Biochemist: One histidine stands out at this site on the DUF1876 domain-containing protein, sitting on a strand with nanobody side chains gathered around it.

The target sequence is MSHTVEWKARLHIFEDDEGTTKAHLVLDTGTTALTGHGAAHCHPADANVPEIGDELAAGRAMNDLARKLLQAAERDIEGTGAPRPGTHQAAGWLL

The starting nanobody is EVQLVESGGGLVQAGGSLRLSCVASGITISSNELAWYRQPPGNERDWVATIYGDDTFYADSVKGRFTVSRDNAKNTLYLQMNSLEPEDTATYYCWDYNNYIWGQGTLVTVSS

A model of the two together, with the target as the first chain:
């Protein structure tokens, strides 16, 4: 029997008057919550096109959340693994 | 032991204000990413606000009415709630994204 879970994600994008865009992504897994952050700043040599800043900030927030989610998985794996004679601690392979 | 303890909840009339506190012990929260979440009765938990460095972020439903802040000297996260509405009725929890710890929650009830 397959099992399905649903997680809620919410992405907010904040643009200021100075060409800076920030993205805040929230993920609620039911038991924990995670965030991803991204930012973009319009380079002085470029035209200020808000859609480009939005895309960059959002993409960077998604990457940041993905990294944090994988870190959370590593932490949970370490919490479930029992030490065995001769095994290296989980922190060693994370490096 | 690492704990987050919320306080400041209670019964308030619509249009009123409350300030919630979340006091951390066993950790220092000055550099942590922290958030407030709320769970309305019979509903799923919703994100309310996040503080991360100098940045603050708010759900659309509370923007302009709620302000998240922190006092590093007191190791405390705050949520100032103004212009409260009955739909703000919920148990409010603080969350530490760095330590993966929830507080126990404080109940806010907004009556008309």
């Amino acid at each position: 029997m397959s099992h399905t879970v649903e997680w809620k994600a919410r992405l907010h994008i904040f643009e200021d008057d100075e060409g800076t865009t920030k993205a805040h992504l929230v993920l609620d897994t039911g038991t924990t919550a995670l965030t991803g952050h991204g930012a973009a700043h319009c380079h002085p040599a470029d035209a200020n096109v808000p859609e480009i800043g939005d895309e960059l900030a959002a993409g960077r927030a998604m990457n940041d959340l993905a990294r944090k989610l994988l870190q959370a998985a590593e932490r949970d794996i370490e919490g479930t693994g029992a030490p065995r004679p001769g095994t290296h601690q989980a922190a060693g392979w994370l490096l | 032991e690492v704990q987050l303890v919320e306080s400041g909840g209670g019964l308030v009339q619509a249009g009123g204000s409350l300030r919630l506190s979340c006091v951390a012990s066993g950790i220092t929260i000055s550099s942590n990413e922290l958030a407030w979440y709320r769970q309305p009765p019979g509903n799923e938990r919703d994100w309310v606000a996040t503080i991360y460095g100098d940045d603050t972020f708010y759900a659309d439903s509370v923007k302009g009415r709620f302000t998240v802040s922190r006092d590093n000297a007191k190791n405390t996260l705050y949520l100032q709630m103004n212009s409260l509405e009955p739909e703000d009725t919920a148990t409010y929890y603080c969350w530490d994204y760095n330590n993966y710890i929830w507080g126990q929650g404080t109940l806010v009830t907004v009556s008309s």

Structural biologist: That is the target's His24, numbering each chain sequentially rather than by an antibody scheme. The site spans strands, a loop and a helical patch. All the structures and outcomes here are computed, so they are plausible but unverified. Each step alters the reference, the best binder so far.

Biochemist: Take T50Y. The binder's Thr50, in CDR2, hydrogen-bonds to His24 and rests against it. How does the substitution alter the interaction?

Structural biologist: The predicted interaction is diminished. Tyrosine keeps both contacts, but the binder's Arg45, Asp55 and Phe57 lose contacts with the target's Gly30, Lys22 and His37, respectively. The larger ring may disturb these particular surroundings.

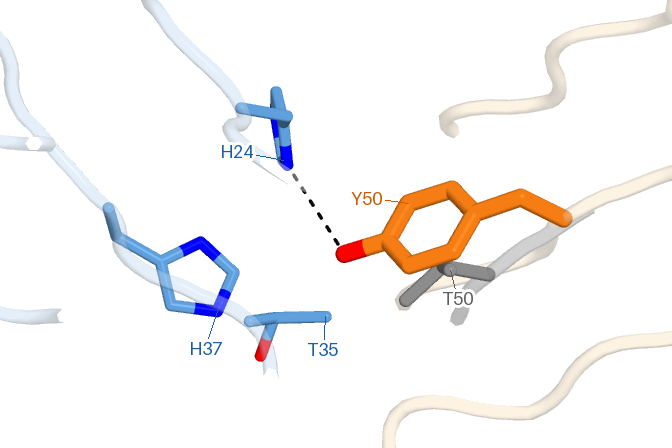
T50Y beside the target's His24, Thr35 and His37, with the old side chain gray, the new one orange and target residues blue. Here and below, any dashes link polar atoms that lie close in one sampled model; only those that persist from model to model count as bonds in the text.

Biochemist: Consider T50Q+Y52T+W95T. Besides Thr50, this replaces Tyr52, which touches the target's His37, and CDR3's Trp95, which lies on the target's Thr32 and Ala33 and hydrogen-bonds to the Ala33 backbone. Is the association less stable?

Structural biologist: Yes, it is predicted to be less stable. No reliable pose emerges. Removing two aromatic side chains may cost packing, but the substitutions can't be separated.

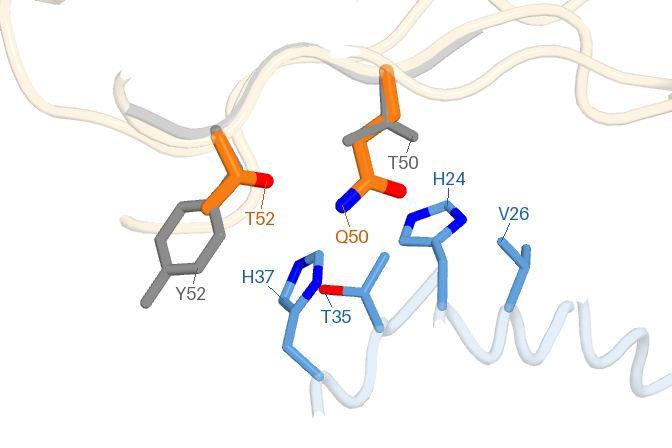
T50Q and Y52T laid onto the earlier design's pose, with the target's His24, Val26, Thr35 and His37.

Biochemist: Y52S+W95V+Y97Q again replaces Tyr52 and Trp95, along with Tyr97, which covers the target's Ala33, Leu34 and Thr35. Does it reduce binding?

Structural biologist: Yes, predicted binding is reduced. The pose is uncertain, so I can only suspect that too much aromatic surface goes at once.

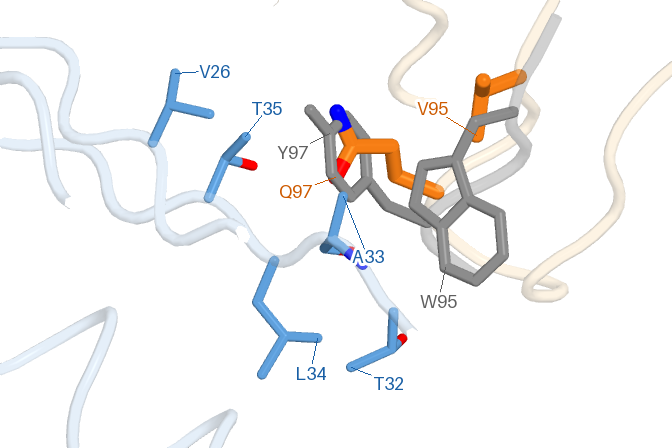
Y97Q and W95V near the target's Val26, Thr32, Ala33, Leu34 and Thr35.

Biochemist: Assume E33Q+F57S. Glu33, in CDR1, hydrogen-bonds to the target's Thr35 and His37 and salt-bridges to its Lys68. Phe57, in CDR2, touches Phe14, His24 and His37. Is binding predicted to drop?

Structural biologist: Yes, sharply, and the model can't place the binder with confidence. Losing the charge, the hydrophobic ring or both could be responsible.

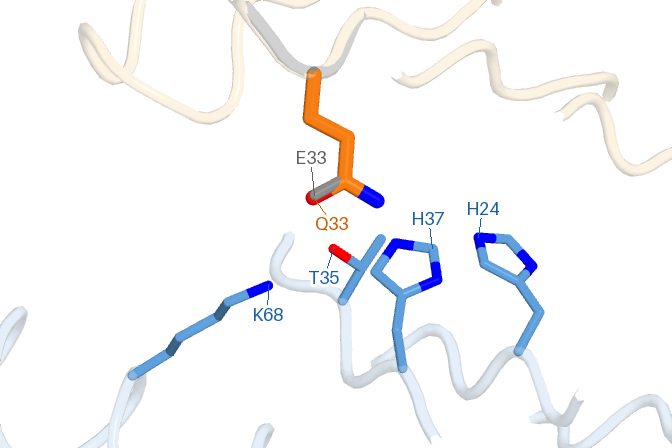
E33Q laid onto the earlier design's pose, with the target's His24, Thr35, His37 and Lys68.

Biochemist: The binder's Asp55 leans on the target's Lys22 and forms a salt bridge with it. What does D55E do to the interaction?

Structural biologist: It leaves the predicted interaction about the same. Glutamate keeps the packing and the bridge, presumably because a flexible lysine accommodates either length of acid. The starting design remains the reference.

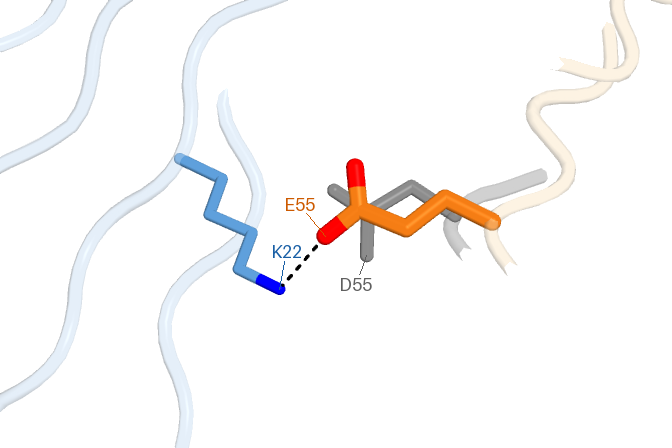
D55E beside the target's Lys22.

Biochemist: In Y58S+Y100R, Tyr58 only grazes the target's His12, while CDR3's Tyr100 lies against Leu34 and the helical Ala72 and Arg75. Does the association become less stable?

Structural biologist: No, it is predicted to become more stable, and this is the new reference. Ser58 makes no lasting contact. Arg100 rests against the target's Arg75 and salt-bridges to Asp76, while the binder's Asp55 loses its packing on Lys22. The new bridge may outweigh repulsion between the arginines, though neither substitution is tested alone.

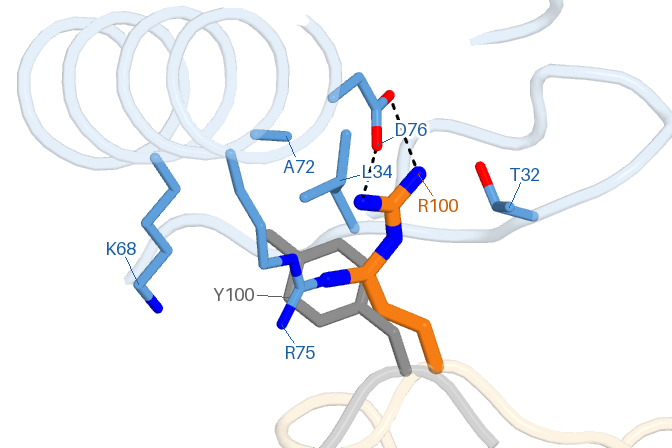
Y100R with the target's Leu34, Ala72, Arg75 and Asp76.

Biochemist: In this reference, Phe57 touches the target's Phe14, Lys22, His24 and His37. Does F57L reduce binding?

Structural biologist: Yes, predicted binding falls greatly. Leucine reaches only Phe14 and His24. In the binder's framework, Glu44 also loses its packing on Lys8, and Trp102 on Ala33. Leucine's shape may fit poorly enough to shift the binder.

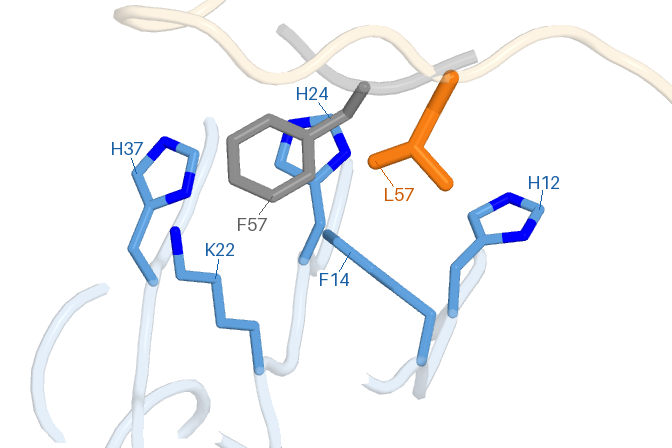
F57L with the target's Phe14, Lys22, His24 and His37.

Biochemist: Suppose D55W replaces the aspartate that bridges to the target's Lys22. Is binding expected to drop?

Structural biologist: Yes, it is predicted to drop. Tryptophan lies against Lys22 and Ala39, and the binder's Glu44 and Trp102 lose the same packing as before. Added surface apparently doesn't repay the lost charge pair.

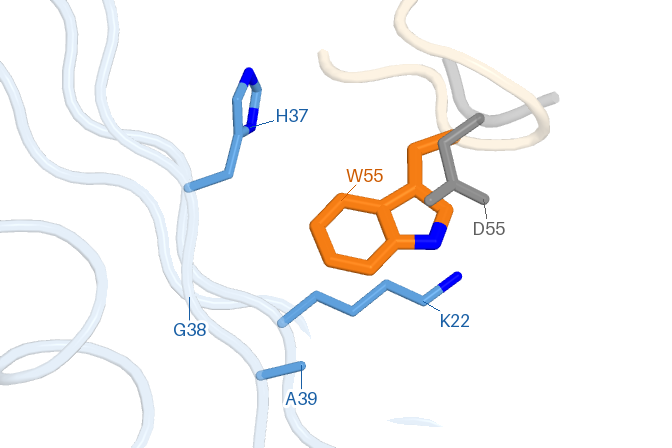
D55W with the target's Lys22, His37 and Ala39.

Biochemist: Y97E puts an acid where the binder's tyrosine covers Ala33, Leu34 and Thr35. How does the interaction change?

Structural biologist: The predicted interaction is enhanced, so Glu97 joins the reference. It still touches the target's Leu34 and Thr35, hydrogen-bonds to the backbone and side chain of Thr35, and salt-bridges to Lys68. It probably satisfies polar groups that the ring leaves unpaired.

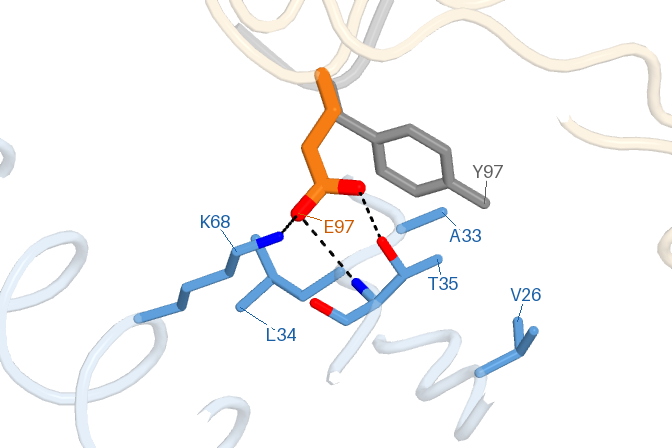
Y97E with the target's Ala33, Leu34, Thr35 and Lys68.

Biochemist: D55E+F57V+E97M changes that glutamate, the Lys22 partner Asp55, and Phe57 on the Phe14 and His24 patch. Is the association less stable?

Structural biologist: Yes, much less stable in the prediction. Glu55 keeps the bridge, Val57 touches only Phe14 and His24, and the binder's Asp46 gains a bridge to the target's Arg10. Met97 touches Leu34 and Lys68 without polar bonds, a likely cost, although valine may contribute too.

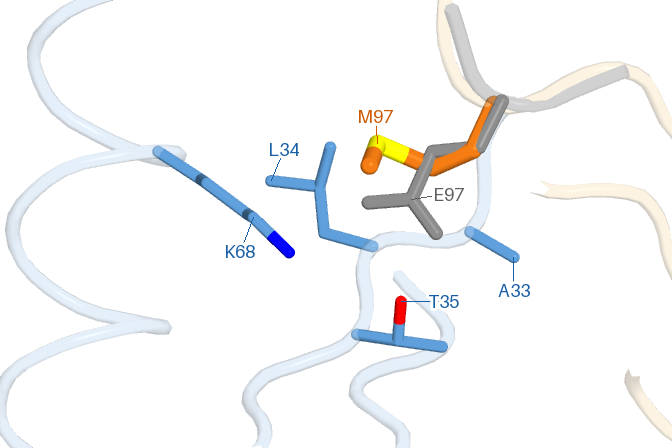
E97M with the target's Ala33, Leu34, Thr35 and Lys68.

Biochemist: Trp95 covers the target's Thr32 and Ala33 and bonds to the Ala33 backbone. Does W95K reduce binding?

Structural biologist: Yes, the predicted reduction is large. Lysine retains the hydrogen bond but not the packing. The binder's Glu97 loses Leu34 and the Thr35 backbone, and Arg45 loses Gly30. The broad indole probably seats this whole region.

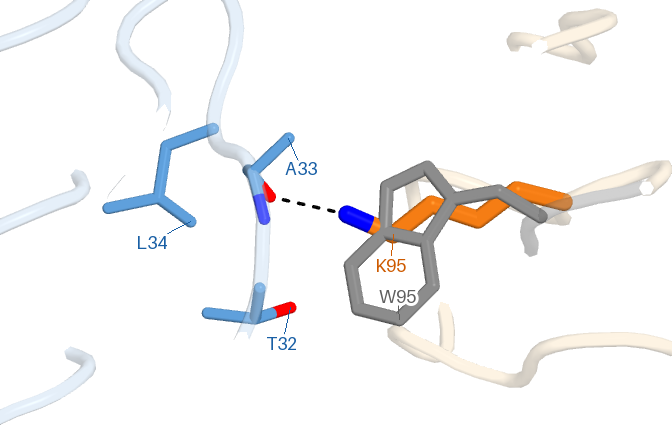
W95K with the target's Thr32, Ala33 and Leu34.

Biochemist: Assume F57L+S58T+W95V. Phe57 and Trp95 have the contacts just described, and Ser58 brushes the target's Phe14. Is binding predicted to drop?

Structural biologist: Yes, steeply. Leu57 keeps Phe14 and His24, Thr58 still just brushes Phe14, and Val95 has no consistent contact. The binder's Glu97 loses its Lys68 bridge, and Thr50 and Trp102 also lose contacts. This fits the earlier setbacks at 57 and 95 without apportioning blame.

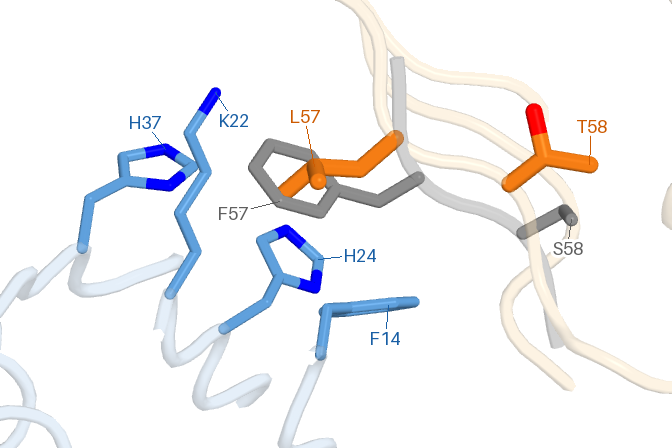
F57L and S58T with the target's Phe14, Lys22, His24 and His37.

Biochemist: How does F57I alter the interaction, given the ring's contacts with Phe14, Lys22, His24 and His37?

Structural biologist: The predicted interaction is essentially unaltered, and the reference stays. Isoleucine touches Phe14 and His24, and the binder's Thr50 loses its hydrogen bond to His24. Leucine touches the same target residues yet fares far worse, which these contacts don't explain.

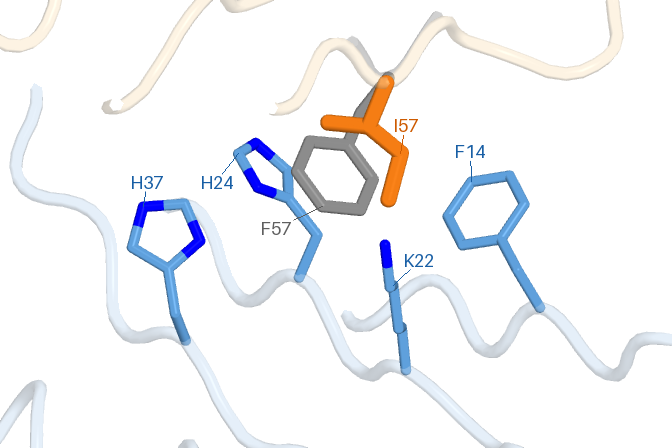
F57I with the target's Phe14, Lys22, His24 and His37.

Biochemist: T50S+E97D+N99R shortens Glu97, the partner of Thr35 and Lys68, and trims Thr50 on His24. CDR3's Asn99 has no regular target contact. Is the association less stable?

Structural biologist: Yes, it is predicted to be far less stable. Ser50 keeps its contacts, and Arg99 finds no steady partner. Asp97 retains the bridge and backbone bond but loses the Thr35 side chain, while the binder's Phe57 loses Lys22. Shorter reach may matter, but it isn't isolated here.

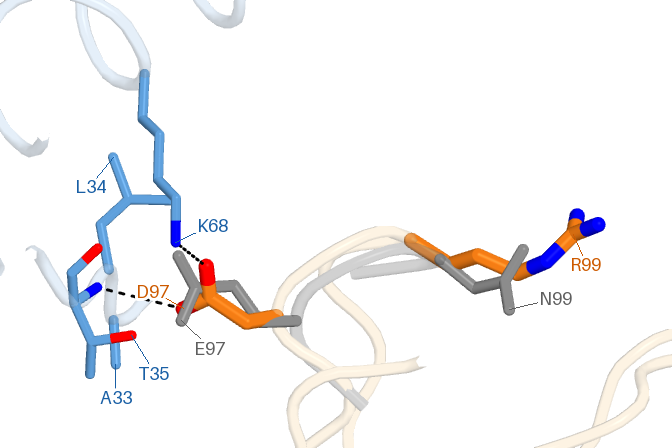
E97D and N99R with the target's Ala33, Leu34, Thr35 and Lys68.

Biochemist: T50Y+F57M+S58H changes Thr50 on His24, Phe57 on the adjoining patch, and Ser58 at the edge of Phe14. Does it reduce binding?

Structural biologist: No, it increases predicted binding, and all three enter the reference. Tyr50 lies against the target's His24 and His37, Met57 against Phe14 and His24, and His58 skims Phe14. The binder's Glu33 and Tyr52 lose His37, but Asp46 bridges to Arg10 and the Asn98 backbone bonds to Arg75. Since T50Y alone is unfavorable earlier, flexible methionine may be making room for the ring.

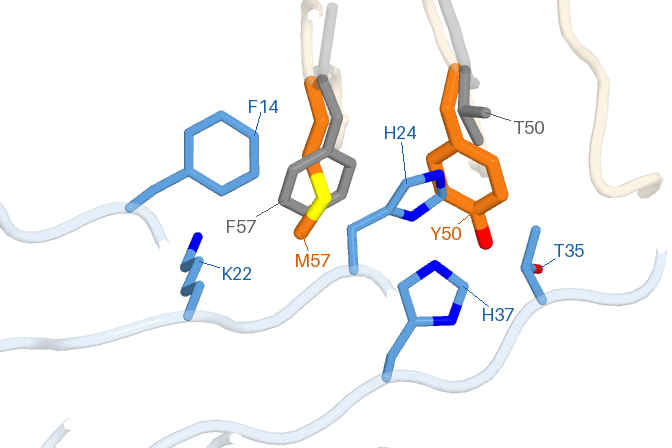
F57M and T50Y with the target's Phe14, Lys22, His24, Thr35 and His37.

Biochemist: Suppose M57Y+W95M, replacing Met57 on Phe14 and His24, and Trp95 on Thr32 and Ala33. Is binding expected to drop?

Structural biologist: Yes, it is predicted to drop. Tyr57 adds the target's Lys22 and His37, but Met95 only touches Ala33, without the backbone bond. The binder's Trp47 loses Phe14 and its hydrogen bond to His24, though Tyr50 and Trp102 gain packing. Crowded rings or the missing indole could account for it.

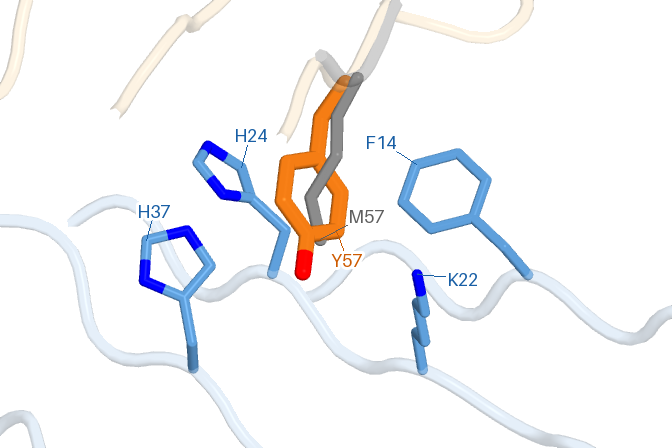
M57Y with the target's Phe14, Lys22, His24 and His37.

Biochemist: Y50T+E97Y restores two starting residues, replacing Tyr50 on the histidines and Glu97 on Leu34, Thr35 and Lys68. How does the interaction change?

Structural biologist: The predicted interaction is greatly diminished. Thr50 touches only His24, and Tyr97 covers Ala33, Leu34 and Thr35 without polar bonds. The binder's Glu33 regains His37, but Trp47 and Asn98 lose contacts. I suspect the missing carboxylate most.

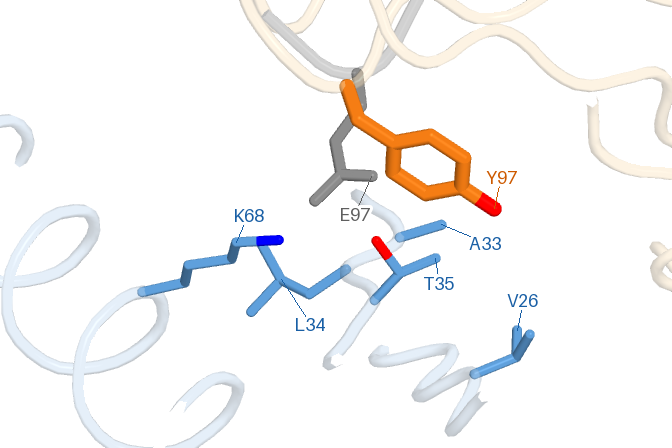
E97Y, in the combined variant, with the target's Ala33, Leu34, Thr35 and Lys68.

Biochemist: Does E97Y alone, replacing that partner of Thr35 and Lys68, make the association less stable?

Structural biologist: Yes, far less stable by prediction, with no dependable pose. Together with the gain from Y97E, this isolates glutamate's value, which probably lies in its charge and hydrogen bonds.

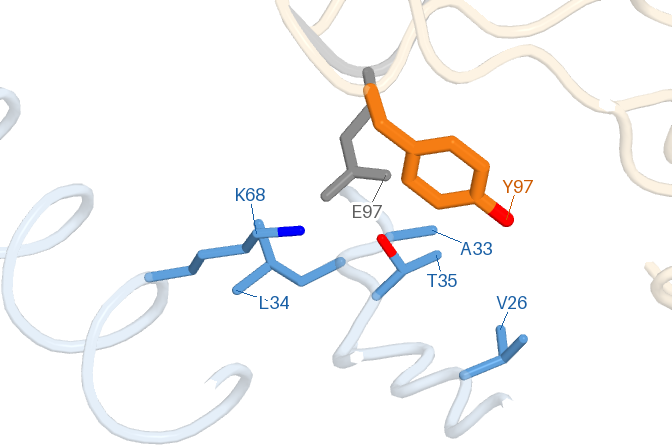
E97Y with the target's Val26, Ala33, Leu34, Thr35 and Lys68.

Biochemist: And does Y50T alone, removing the ring from His24 and His37, reduce binding?

Structural biologist: Yes, it reduces predicted binding. Threonine touches and hydrogen-bonds to His24, and the binder's Glu33 and Tyr52 recover His37, but Asp46 loses its bridge to Arg10. Tyrosine is favored here and disfavored in the starting design, so its value seems to depend on the rest of the binder.

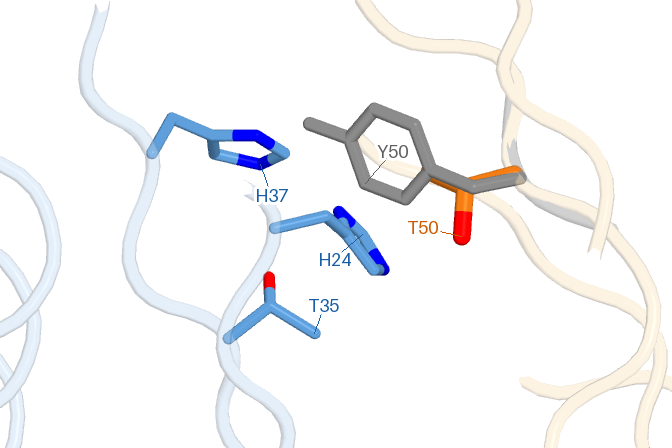
Y50T with the target's His24, Thr35 and His37.

Biochemist: Which design is best overall?

Structural biologist: The one reached with T50Y+F57M+S58H. Relative to the start it carries T50Y+F57M+Y58H+Y97E+Y100R, with far better predicted binding and a confidently modelled interface.

Its sequence is EVQLVESGGGLVQAGGSLRLSCVASGITISSNELAWYRQPPGNERDWVAYIYGDDTMHADSVKGRFTVSRDNAKNTLYLQMNSLEPEDTATYYCWDENNRIWGQGTLVTVSS

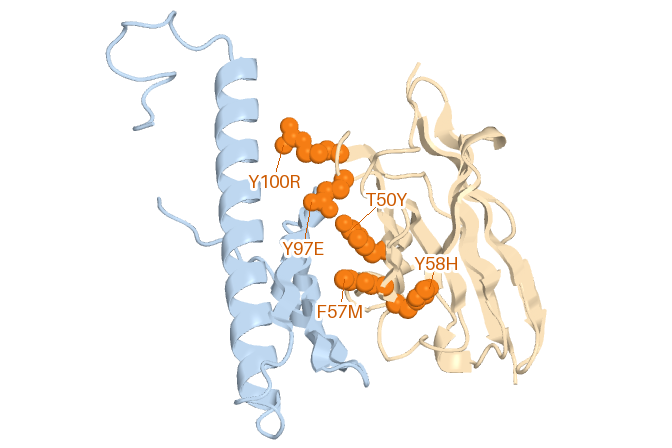
The whole final complex, with the target pale blue, the binder pale orange and side chains that differ from the start as orange spheres.

Biochemist: What does this target want from a binder?

Structural biologist: The predictions favor glutamate at binder position 97, bonding to the target's Thr35 and sharing Lys68 with the binder's Glu33. They favor tryptophan at 95, covering Thr32 and Ala33 and bonding to the backbone. Around the target's Phe14, His24 and His37, they favor Tyr50 together with a hydrophobic Met57, beside the framework's Trp47.

Complementary charges complete the modelled interface: the binder's Glu44, Arg45 and Asp46 meet the target's Lys8, Asp28 and Arg10, and Arg100 meets Asp76, though those pairs aren't tested individually. Either acid serves at 55, and position 58 makes little contact.

The predictions argue against replacing Trp95, putting tyrosine back at 97, using tryptophan at 55, or stripping several aromatic residues at once. They also warn against treating hydrophobic residues at 57 as interchangeable, since isoleucine is tolerated where leucine is not, and against choosing position 50 without regard to its neighbors.